# Fitting a helical minibinder to serine acetyltransferase

Our target was serine acetyltransferase from Bacteroidia, an enzyme of cysteine biosynthesis. Its site was a largely helical surface of aliphatic and aromatic side chains, with a few positive charges among them.

The target sequence: MHTKEDKYIRFIRLYCKLFSWRVTKPIAKTLYWLNRLVFSCDIPCSVKIGKNLHLPHFGLGVVVHPRTIIGNNVKIYQQVTIGVRKPGISSTISIGNDVILGAGCKILGCGEMSIGNNVKVGANSVVLHSVPDNVTVTGIPAKIVEK

The starting binder, 63 residues long: SEKMREEMRIYDQLIVFMEKLIKAPERLEKASDEDLEEAEKEVKKNKKNVRAKMKELMKVALQ

Predicted complex (target, then binder):
Amino acid sequence: MHTKEDKYIRFIRLYCKLFSWRVTKPIAKTLYWLNRLVFSCDIPCSVKIGKNLHLPHFGLGVVVHPRTIIGNNVKIYQQVTIGVRKPGISSTISIGNDVILGAGCKILGCGEMSIGNNVKVGANSVVLHSVPDNVTVTGIPAKIVEK
Amino acid sequence: SEKMREEMRIYDQLIVFMEKLIKAPERLEKASDEDLEEAEKEVKKNKKNVRAKMKELMKVALQ
């Protein structure tokens, strides 16, 4: 049984699908800009999005790097930045499954960067390096939280 | 608010037309030579509907 997908996530998924076909690619780009202007959410058409993405507050202030892969059951709170810290380096940012990116956190890749499965990133944290599975990280710079 | 309700109504309609438009690759692939002109007209109509709803939404959102 499929859970009902939120309409806003469906909208984003649709413009990403339209981007994959040359005849509809120009419309996809325009829909991306509409999303920017109406909801202040920057998720490029090229981002790969797994199942059950959750974007509280219509992704307000969310900015995602174009070469980002998002796994399943990910929650991305408002004001999250998934970006890069060295613009001259080709970067790919992978977000695993069952991840929570806390409000205002910054994921700043340099080359290949991954956030593991079952990771929680604390609000306003700055993540500069890959994070292993099954941990919580917080702080500036983000570090693994000891129980 | 009345403005937010109007925006959401237009937005819902936009999604409906986007759902129709994502079927364009399959529609064009399956069309026979005899049906191809009609398939292309349908895709063009769906693109027009999406564009019209985008303009309508932008107009309301910027008021």
């Amino acid at each position: 049984m499929h859970t009902k997908e939120d309409k806003y996530i469906r909208f984003i998924r649709l413009y990403c699908k339209l981007f994959s076909w040359r005849v509809t690619k120009p419309i996809a780009k325009t829909l991306y800009w509409l999303n920017r202007l109406v909801f202040s959410c920057d998720i490029p058409c090229s981002v790969k999005i797994g199942k059950n993405l959750h974007l509280p507050h219509f992704g307000l202030g969310v900015v995602v790097h174009p070469r980002t892969i998002i796994g399943n059951n990910v929650k991305i709170y408002q004001q999250v930045t998934i970006g890069v810290r060295k613009p001259g380096i080709s970067s790919t940012i992978s977000i695993g499954n069952d991840v929570i990116l806390g409000a205002g956190c910054k994921i700043l890749g340099c080359g290949e960067m991954s956030i593991g499965n079952n990771v929680k990133v604390g609000a306003n944290s700055v993540v500069l390096h890959s994070v292993p599975d099954n941990v919580t990280v917080t702080g500036i710079p983000a570090k693994i939280v000891e129980k | 608010s009345e403005k937010m309700r109007e925006e959401m109504r237009i937005y819902d309609q936009l999604i409906v037309f986007m759902e129709k438009l994502i079927k364009a690759p399959e529609r064009l692939e399956k069309a026979s030579d005899e049906d191809l002109e009609e398939a292309e007209k349908e895709v063009k109509k769906n693109k027009k509907n999406v564009r019209a709803k985008m303009k309508e939404l932008m107009k309301v959102a910027l008021q």

The structures and binding effects you will meet here were all computed, and none was measured. Each variant was built on the best design so far, the baseline, and compared with it.

## The two helices

We began with four binder swaps: Ile15→Thr, Leu21→Tyr, Met54→Phe and Ala61→Lys. Ile15 had rested on the target's Lys7 and Phe11, Leu21 on its Leu18, Thr24 and Ile27, and Met54 on its Thr30, Leu31 and Leu34. Ala61 only grazed target Val38. These swaps rendered the binder far less potent in the prediction, with no reliable placement on the target. Aromatic rings may have crowded spaces suited to aliphatic chains, though no single swap could be blamed.

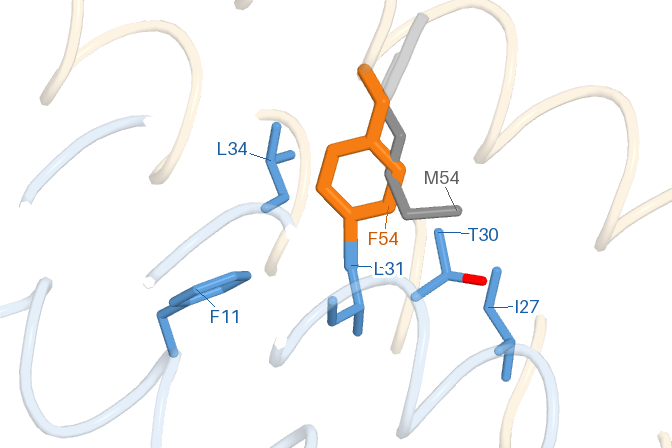
Binder Met54→Phe near target Thr30, Leu31 and Leu34, with the old side chain gray, the new one orange and target residues blue. Dashes in these pictures mark polar contacts in a single prediction; the text follows the consensus of the predictions, so the two can differ.

Next came Asn46→Arg, at a second-helix position with no lasting hold on the target. The computed verdict was beneficial, and this became the baseline. The arginine made no lasting contact either. Binder Pro25 picked up target Val23 while binder Lys47 let go of target Ile27, which hardly explained the gain.

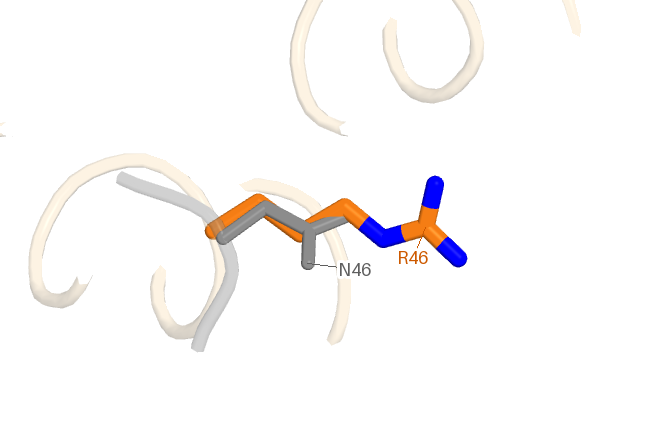
Binder Asn46→Arg, with no target residue near enough to draw.

Then we had Asp12→Gly, Leu21→Val, Leu28→Val and Arg51→Lys. Asp12 had formed a salt bridge with target Lys7. Leu21 lay on the target's Leu18, Thr24 and Ile27, Leu28 on its Val23, and Arg51 on its Ile27. Predicted recognition was much poorer, and the variant found no convincing position. Glycine and valine both favor helices less than leucine does, so a weakened helix may have compounded the shorter reach.

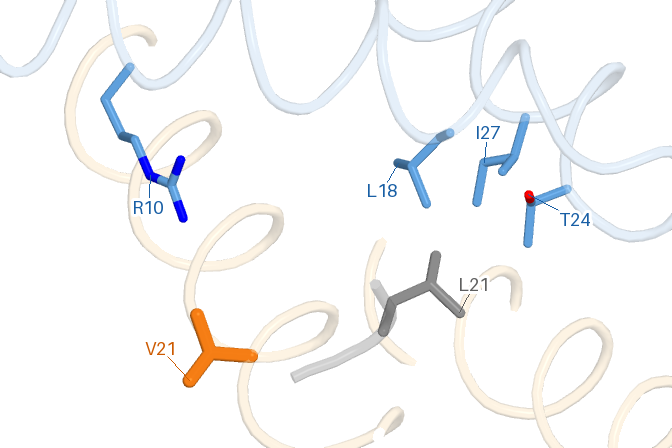
Binder Leu21→Val, overlaid on the baseline's pose near target Leu18, Thr24 and Ile27.

## The surface around target Phe11 and Leu31

Now consider Glu7→Lys, Met18→Leu and Met58→Leu. Glu7 had no regular partner, Met18 nestled among the target's Phe11, Leu14, Tyr15 and Leu31, and Met58 covered its Leu34 and Leu37. The modelled outcome for engagement was essentially no change, so the baseline stayed. The new lysine remained free, and the leucines kept the methionines' partners except Tyr15. Binder Leu14 and Val50 slipped off target Leu31, and binder Ile22 off target Trp21. Leucine apparently preserved enough hydrophobic cover.

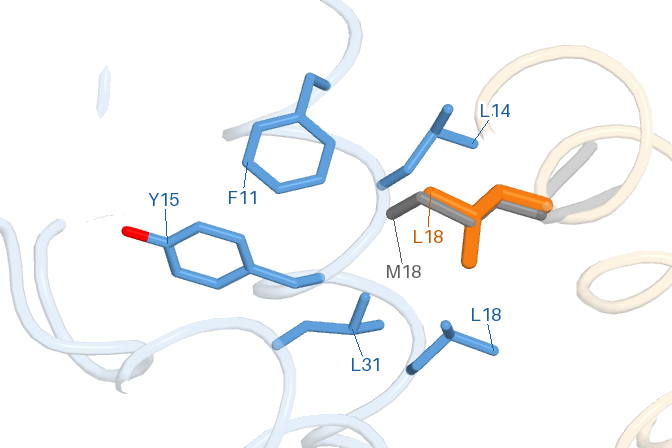
Binder Met18→Leu among target Phe11, Leu14, Tyr15 and Leu31.

Another variant combined Ile15→Leu, Ile22→Val, Glu29→Ala and Leu57→Ile. Ile15 had touched the target's Lys7 and Phe11, and Ile22 its Leu14, Lys17, Leu18 and Trp21. Glu29 hydrogen-bonded to that tryptophan, and Leu57 met target Leu34. The predicted effect on binding, judged against the baseline, was a large reduction. No dependable complex emerged. Conservative as most of these swaps looked, several changes of shape and a missing hydrogen bond may have added up.

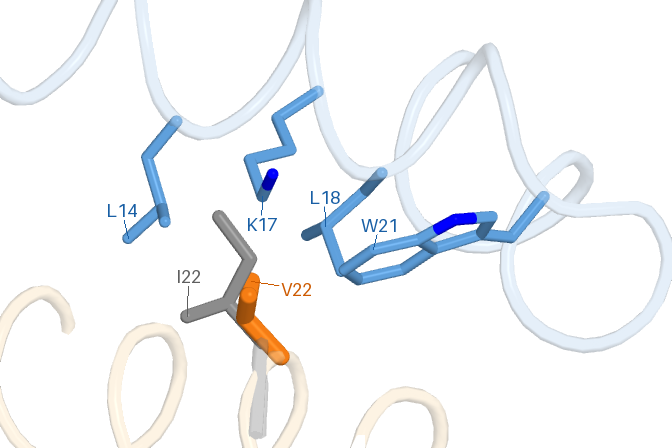
Binder Ile22→Val beside target Leu14, Lys17, Leu18 and Trp21.

Arg51→Met came alone, replacing a side chain that leaned on target Ile27. In the model, this variant seemed to bind about as strongly as the baseline, and it was not kept. Methionine held the same contact, and binder Met54 also reached Ile27. The arginine had probably served through its hydrocarbon stem more than its charge.

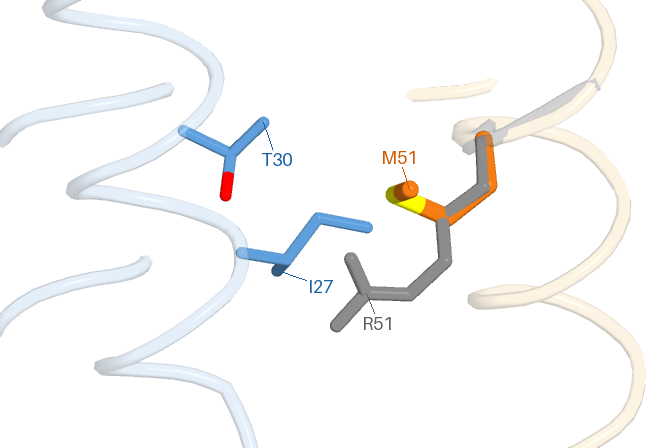
Binder Arg51→Met near target Ile27 and Thr30.

Ile15→Val, also alone, trimmed a residue lying against target Lys7 and Phe11. It left the binder's predicted potency much as it was, and the baseline stood. Valine gave up the lysine but stayed on the ring, suggesting that the Lys7 contact contributed little.

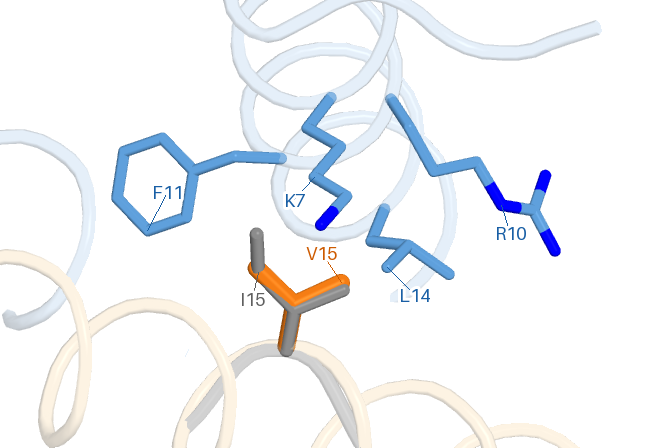
Binder Ile15→Val beside target Lys7, Arg10, Phe11 and Leu14.

We then came to Tyr11→Val, Asp12→Glu, Met18→Ile and Met58→Leu. Tyr11 had sat against the target's Phe11 and Phe39, and Asp12 paired with its Lys7. Met18 occupied its Phe11, Leu14, Tyr15 and Leu31 cluster, while Met58 covered its Leu34 and Leu37. The computed verdict was inconsequential, and nothing was carried forward.

Valine kept both phenylalanines, and glutamate touched Lys7 without a salt bridge. Isoleucine traded Tyr15 for target Leu18, and leucine lost Leu37. Binder Met4, Glu7 and Met8 reached target Phe58, Val38 and Phe39 respectively, while binder Val50 left target Leu31. Gains and losses may have cancelled.

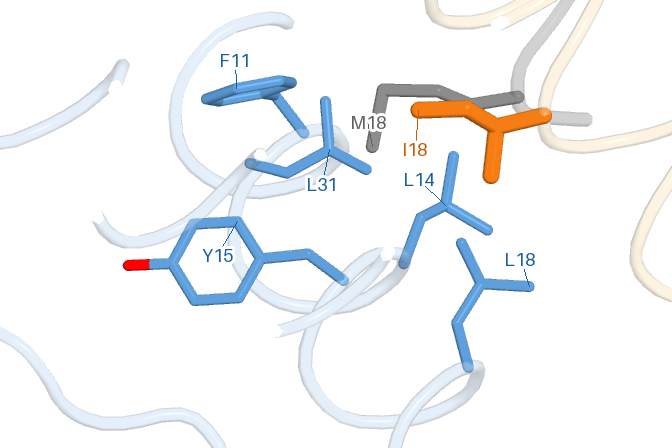
Binder Met18→Ile among target Phe11, Leu14, Tyr15, Leu18 and Leu31.

Take Leu14→Phe, Met18→Ser and Glu29→Thr. Binder Leu14 and Met18 had shared target Leu31, with Met18 also against target Phe11, Leu14 and Tyr15. Glu29 supplied the hydrogen bond to target Trp21. Recognition was predicted to be far poorer, with no trustworthy binding arrangement. A small polar serine would leave that oily cluster poorly covered, a plausible cause, though it was not isolated.

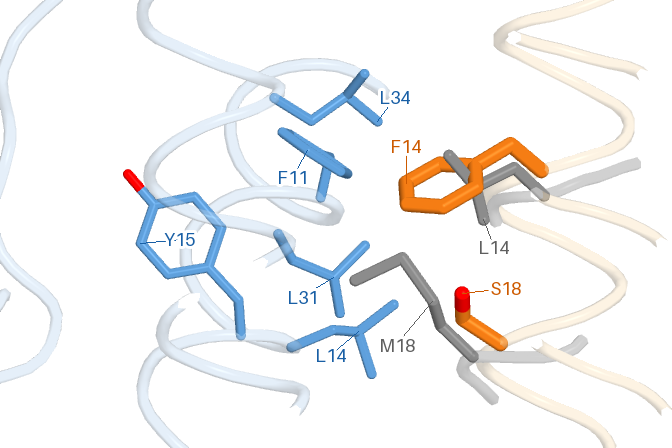
Binder Met18→Ser and Leu14→Phe, overlaid on the baseline's pose near target Phe11, Leu14, Tyr15 and Leu31.

## The rim, from target Arg10 to Phe39

The next swaps were Glu19→Phe, Leu21→Tyr, Glu29→Trp and Arg51→Gln. Glu19 had formed a salt bridge with the target's Arg10 and touched its Leu14, while Glu29 bonded to its Trp21. Leu21 and Arg51 shared target Ile27, with Leu21 also on target Leu18 and Thr24. The modelled outcome for engagement was a heavy loss, and the binder's position became uncertain. So much new aromatic bulk may have kept the helix from seating.

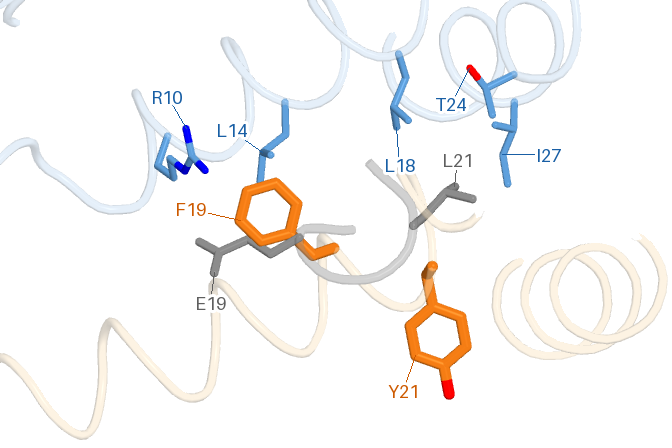
Binder Glu19→Phe and Leu21→Tyr, overlaid on the baseline's pose near target Arg10, Leu14, Leu18, Thr24 and Ile27.

Tyr11→Val and Asp12→Glu returned, now with Lys59→Glu and Ala61→His. Tyr11 had contacted the target's Phe11 and Phe39 and Asp12 its Lys7, whereas Lys59 and Ala61 had no consistent partners. The predicted effect on binding was an improvement, and all four swaps entered the baseline.

Binder Val11 and Glu12 behaved as before, and Glu59 stayed free. His61 hydrogen-bonded to the backbone of target Leu37 and lay against target Val38. Binder Met4 and Met8 settled on target Phe39, with Met4 also reaching target Phe58. Since the first two swaps had appeared in a neutral variant, the histidine was an attractive explanation, but it was never tested alone.

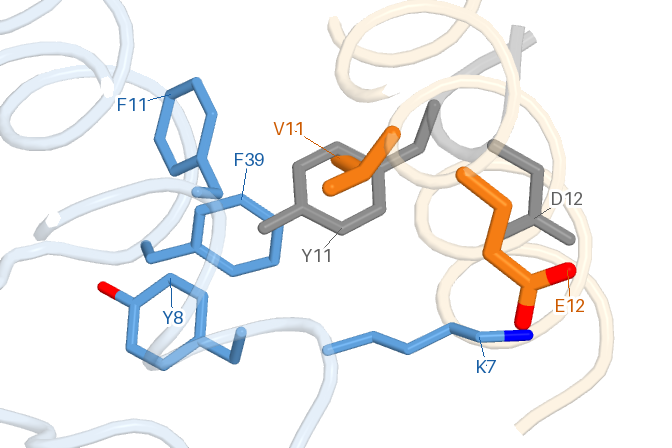
Binder Tyr11→Val and Asp12→Glu near target Lys7, Tyr8, Phe11 and Phe39.

On that baseline came Ile15→Val, Met18→Leu, Lys47→Ala and Met54→Ala. Ile15 now touched the target's Lys7, Arg10, Phe11 and Leu14, and Met18 filled its usual cluster. Lys47 bonded to the target's Val23 backbone and touched its Ile27, while Met54 spanned its Ile27, Thr30, Leu31 and Leu34. The variant seemed, computationally, to bind about as strongly as the baseline, which stayed.

Valine kept Arg10 and Phe11, and leucine lost Tyr15. Binder Ala47 had no lasting contact, Ala54 merely brushed target Leu31 and Leu34, and binder Leu21 left target Ile27. The contacts did not explain why so much could go at so little cost.

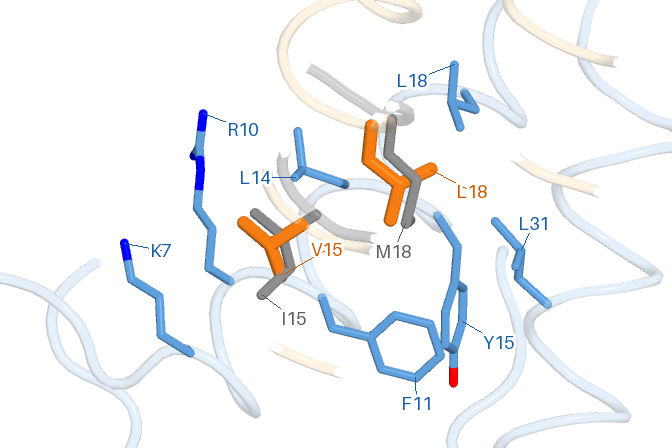
Binder Met18→Leu and Ile15→Val near target Arg10, Phe11, Leu14, Tyr15 and Leu31.

## The first helix and the target's Trp21 loop

Here the swaps were Glu7→Lys, Ile15→Val and Pro25→Ala. Glu7 had skimmed the target's Val38, Ile15 touched its Lys7, Arg10, Phe11 and Leu14, and Pro25 rested on its Trp21 and Val23. Together they rendered the binder more potent in the prediction, giving a new baseline.

The lysine settled against Val38, valine kept Arg10 and Phe11, and alanine kept Trp21. Binder Met8 gained target Tyr8, and binder Glu26 gained target Trp21. Removing proline may have relaxed the helix beside the loop, but the credit belonged to the combination.

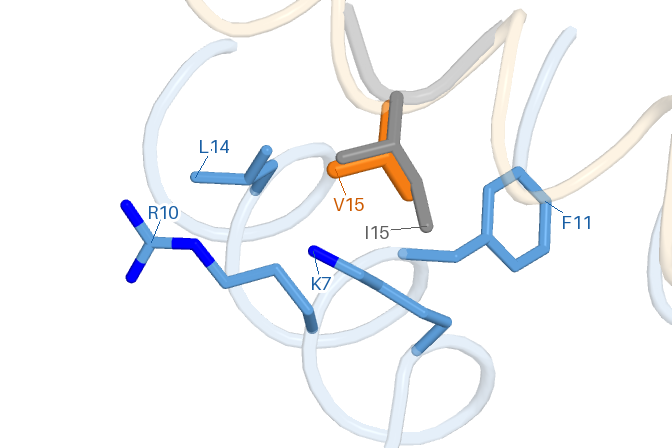
Binder Ile15→Val near target Lys7, Arg10, Phe11 and Leu14.

Met18→Leu, Ala25→Thr and Glu29→Tyr followed. Met18 had held the target's Phe11, Leu14, Tyr15 and Leu31, while Ala25 touched its Trp21 and Glu29 hydrogen-bonded to it. The computed verdict was neutral, and the swaps were dropped. Threonine added target Thr24, and tyrosine lay on target Trp21 and Val23. Leucine again missed Tyr15, and binder Leu14 and Val50 left target Leu31. Extra packing at the loop may have offset those losses and the missing hydrogen bond.

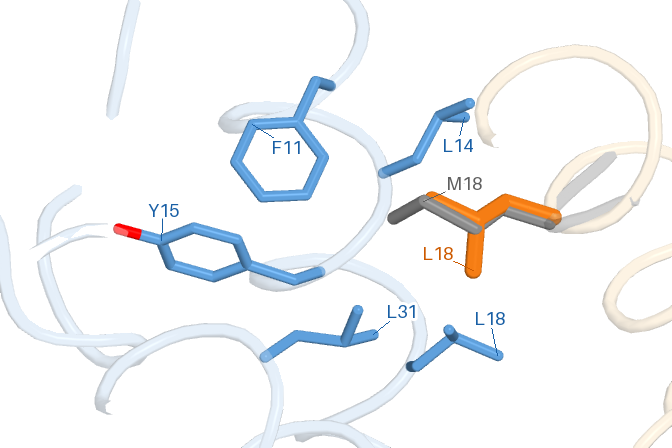
Binder Met18→Leu beside target Phe11, Leu14, Tyr15 and Leu31.

Next were Ile22→Phe, Ala25→Ile, Arg51→Glu and His61→Glu. Ile22 had reached the target's Leu14, Lys17, Leu18 and Trp21, Ala25 its Trp21, and Arg51 its Ile27. His61 held the target's Leu37 backbone and Val38. Predicted recognition was poorer, so the baseline remained.

Phenylalanine lost both target leucines, although isoleucine added Val23. Binder Glu51 scarcely reached Ile27, and Glu61 kept Val38 without the hydrogen bond. Binder Lys47 also lost its bond to the target's Val23 backbone. Thinner packing and lost backbone bonds probably shared the blame.

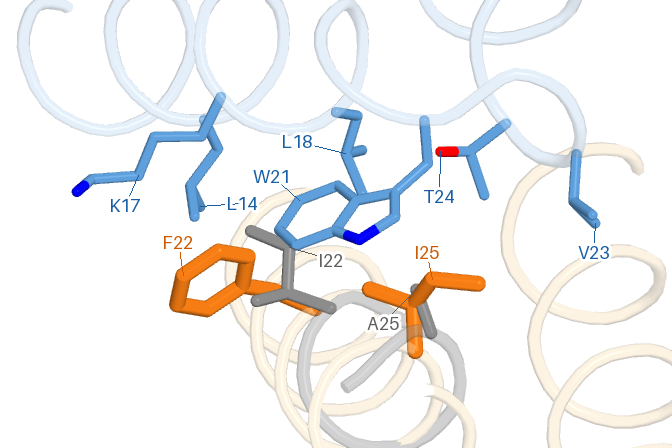
Binder Ile22→Phe and Ala25→Ile near target Leu14, Lys17, Leu18, Trp21 and Val23.

We also saw Val15→Met, Met18→Tyr, Leu21→Tyr and Val50→Arg. Val15 had touched the target's Arg10 and Phe11, and Met18 the cluster around its Leu31. Leu21 lay on target Leu18, Thr24 and Ile27, and Val50 on target Ile27 and Leu31. The modelled outcome for engagement was a severe loss, without any well-defined complex. Larger rings and a charge probably suited this hydrophobic center badly.

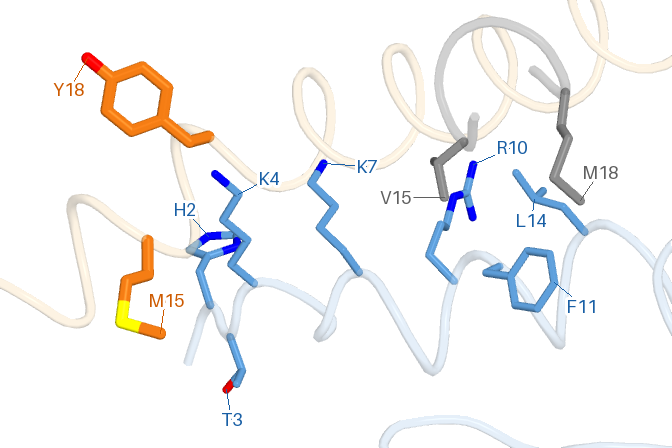
Binder Met18→Tyr and Val15→Met, overlaid on the baseline's pose with target Lys7, Arg10, Phe11 and Leu14.

Glu19→Ala removed a side chain that formed a salt bridge with target Arg10 and rested on target Leu14. Its predicted effect on binding was neutral, and glutamate stayed. Alanine only grazed Leu14, while binder Glu29 gained packing against target Trp21. The salt bridge seemed dispensable, perhaps because water competes well for charges at an interface's edge.

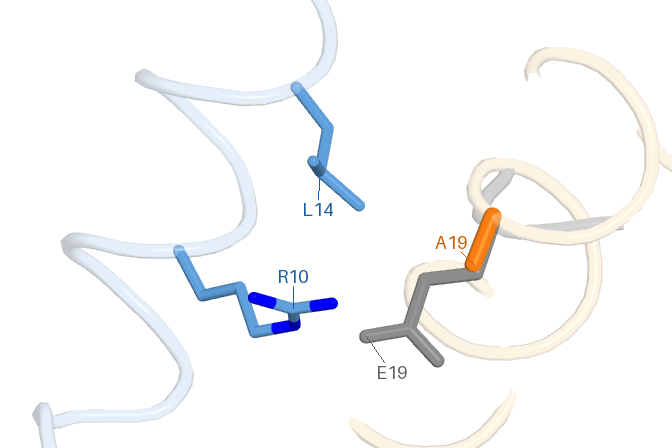
Binder Glu19→Ala near target Arg10 and Leu14.

## The whole interface

The best design carried Glu7→Lys, Tyr11→Val, Asp12→Glu, Ile15→Val, Pro25→Ala, Asn46→Arg, Lys59→Glu and Ala61→His. It was predicted to bind far better than the starting design, with a confidently modelled interface.

Its sequence: SEKMREKMRIVEQLVVFMEKLIKAAERLEKASDEDLEEAEKEVKKRKKNVRAKMKELMEVHLQ

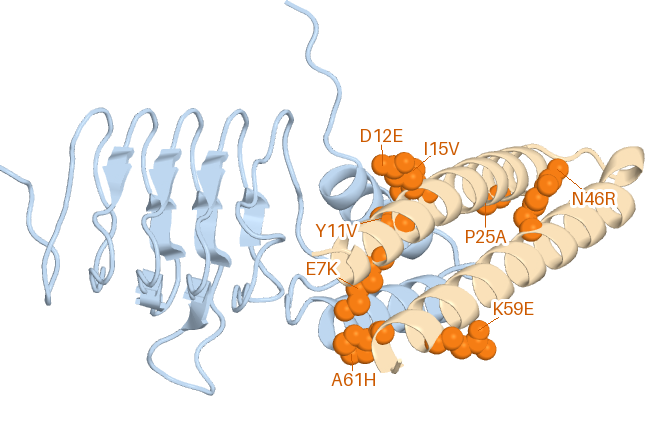
The final complex, with the target pale blue, the binder pale orange and side chains that differ from the start as orange spheres.

So what did this target want? The predictions favored an aliphatic center, with binder Leu14, Met18, Leu21, Ile22 and Val50 covering the target's Phe11, Leu14, Leu18, Ile27 and Leu31. Binder position 18 also tolerated leucine or isoleucine, and valine sufficed at 11 and 15. Every variant that altered binder Leu21 or Ile22 fared worse, though neither was changed alone.

Around that center, the favored design placed binder Met4 and Met8 on target Phe39 and Phe58, alanine at 25 against target Trp21, and Leu57 and Met58 on target Leu34. Its His61 bonded to the target's backbone, and its Arg46 helped for reasons the contacts left open. Binder position 51 accepted a long chain, charged or not, and the salt bridges from 12 and 19 appeared optional.

The predictions argued against aromatic bulk, serine or charge in the center, and against glycine in the first helix. Those warnings all came from combined swaps, so they were stronger as a pattern than as rules for any one position.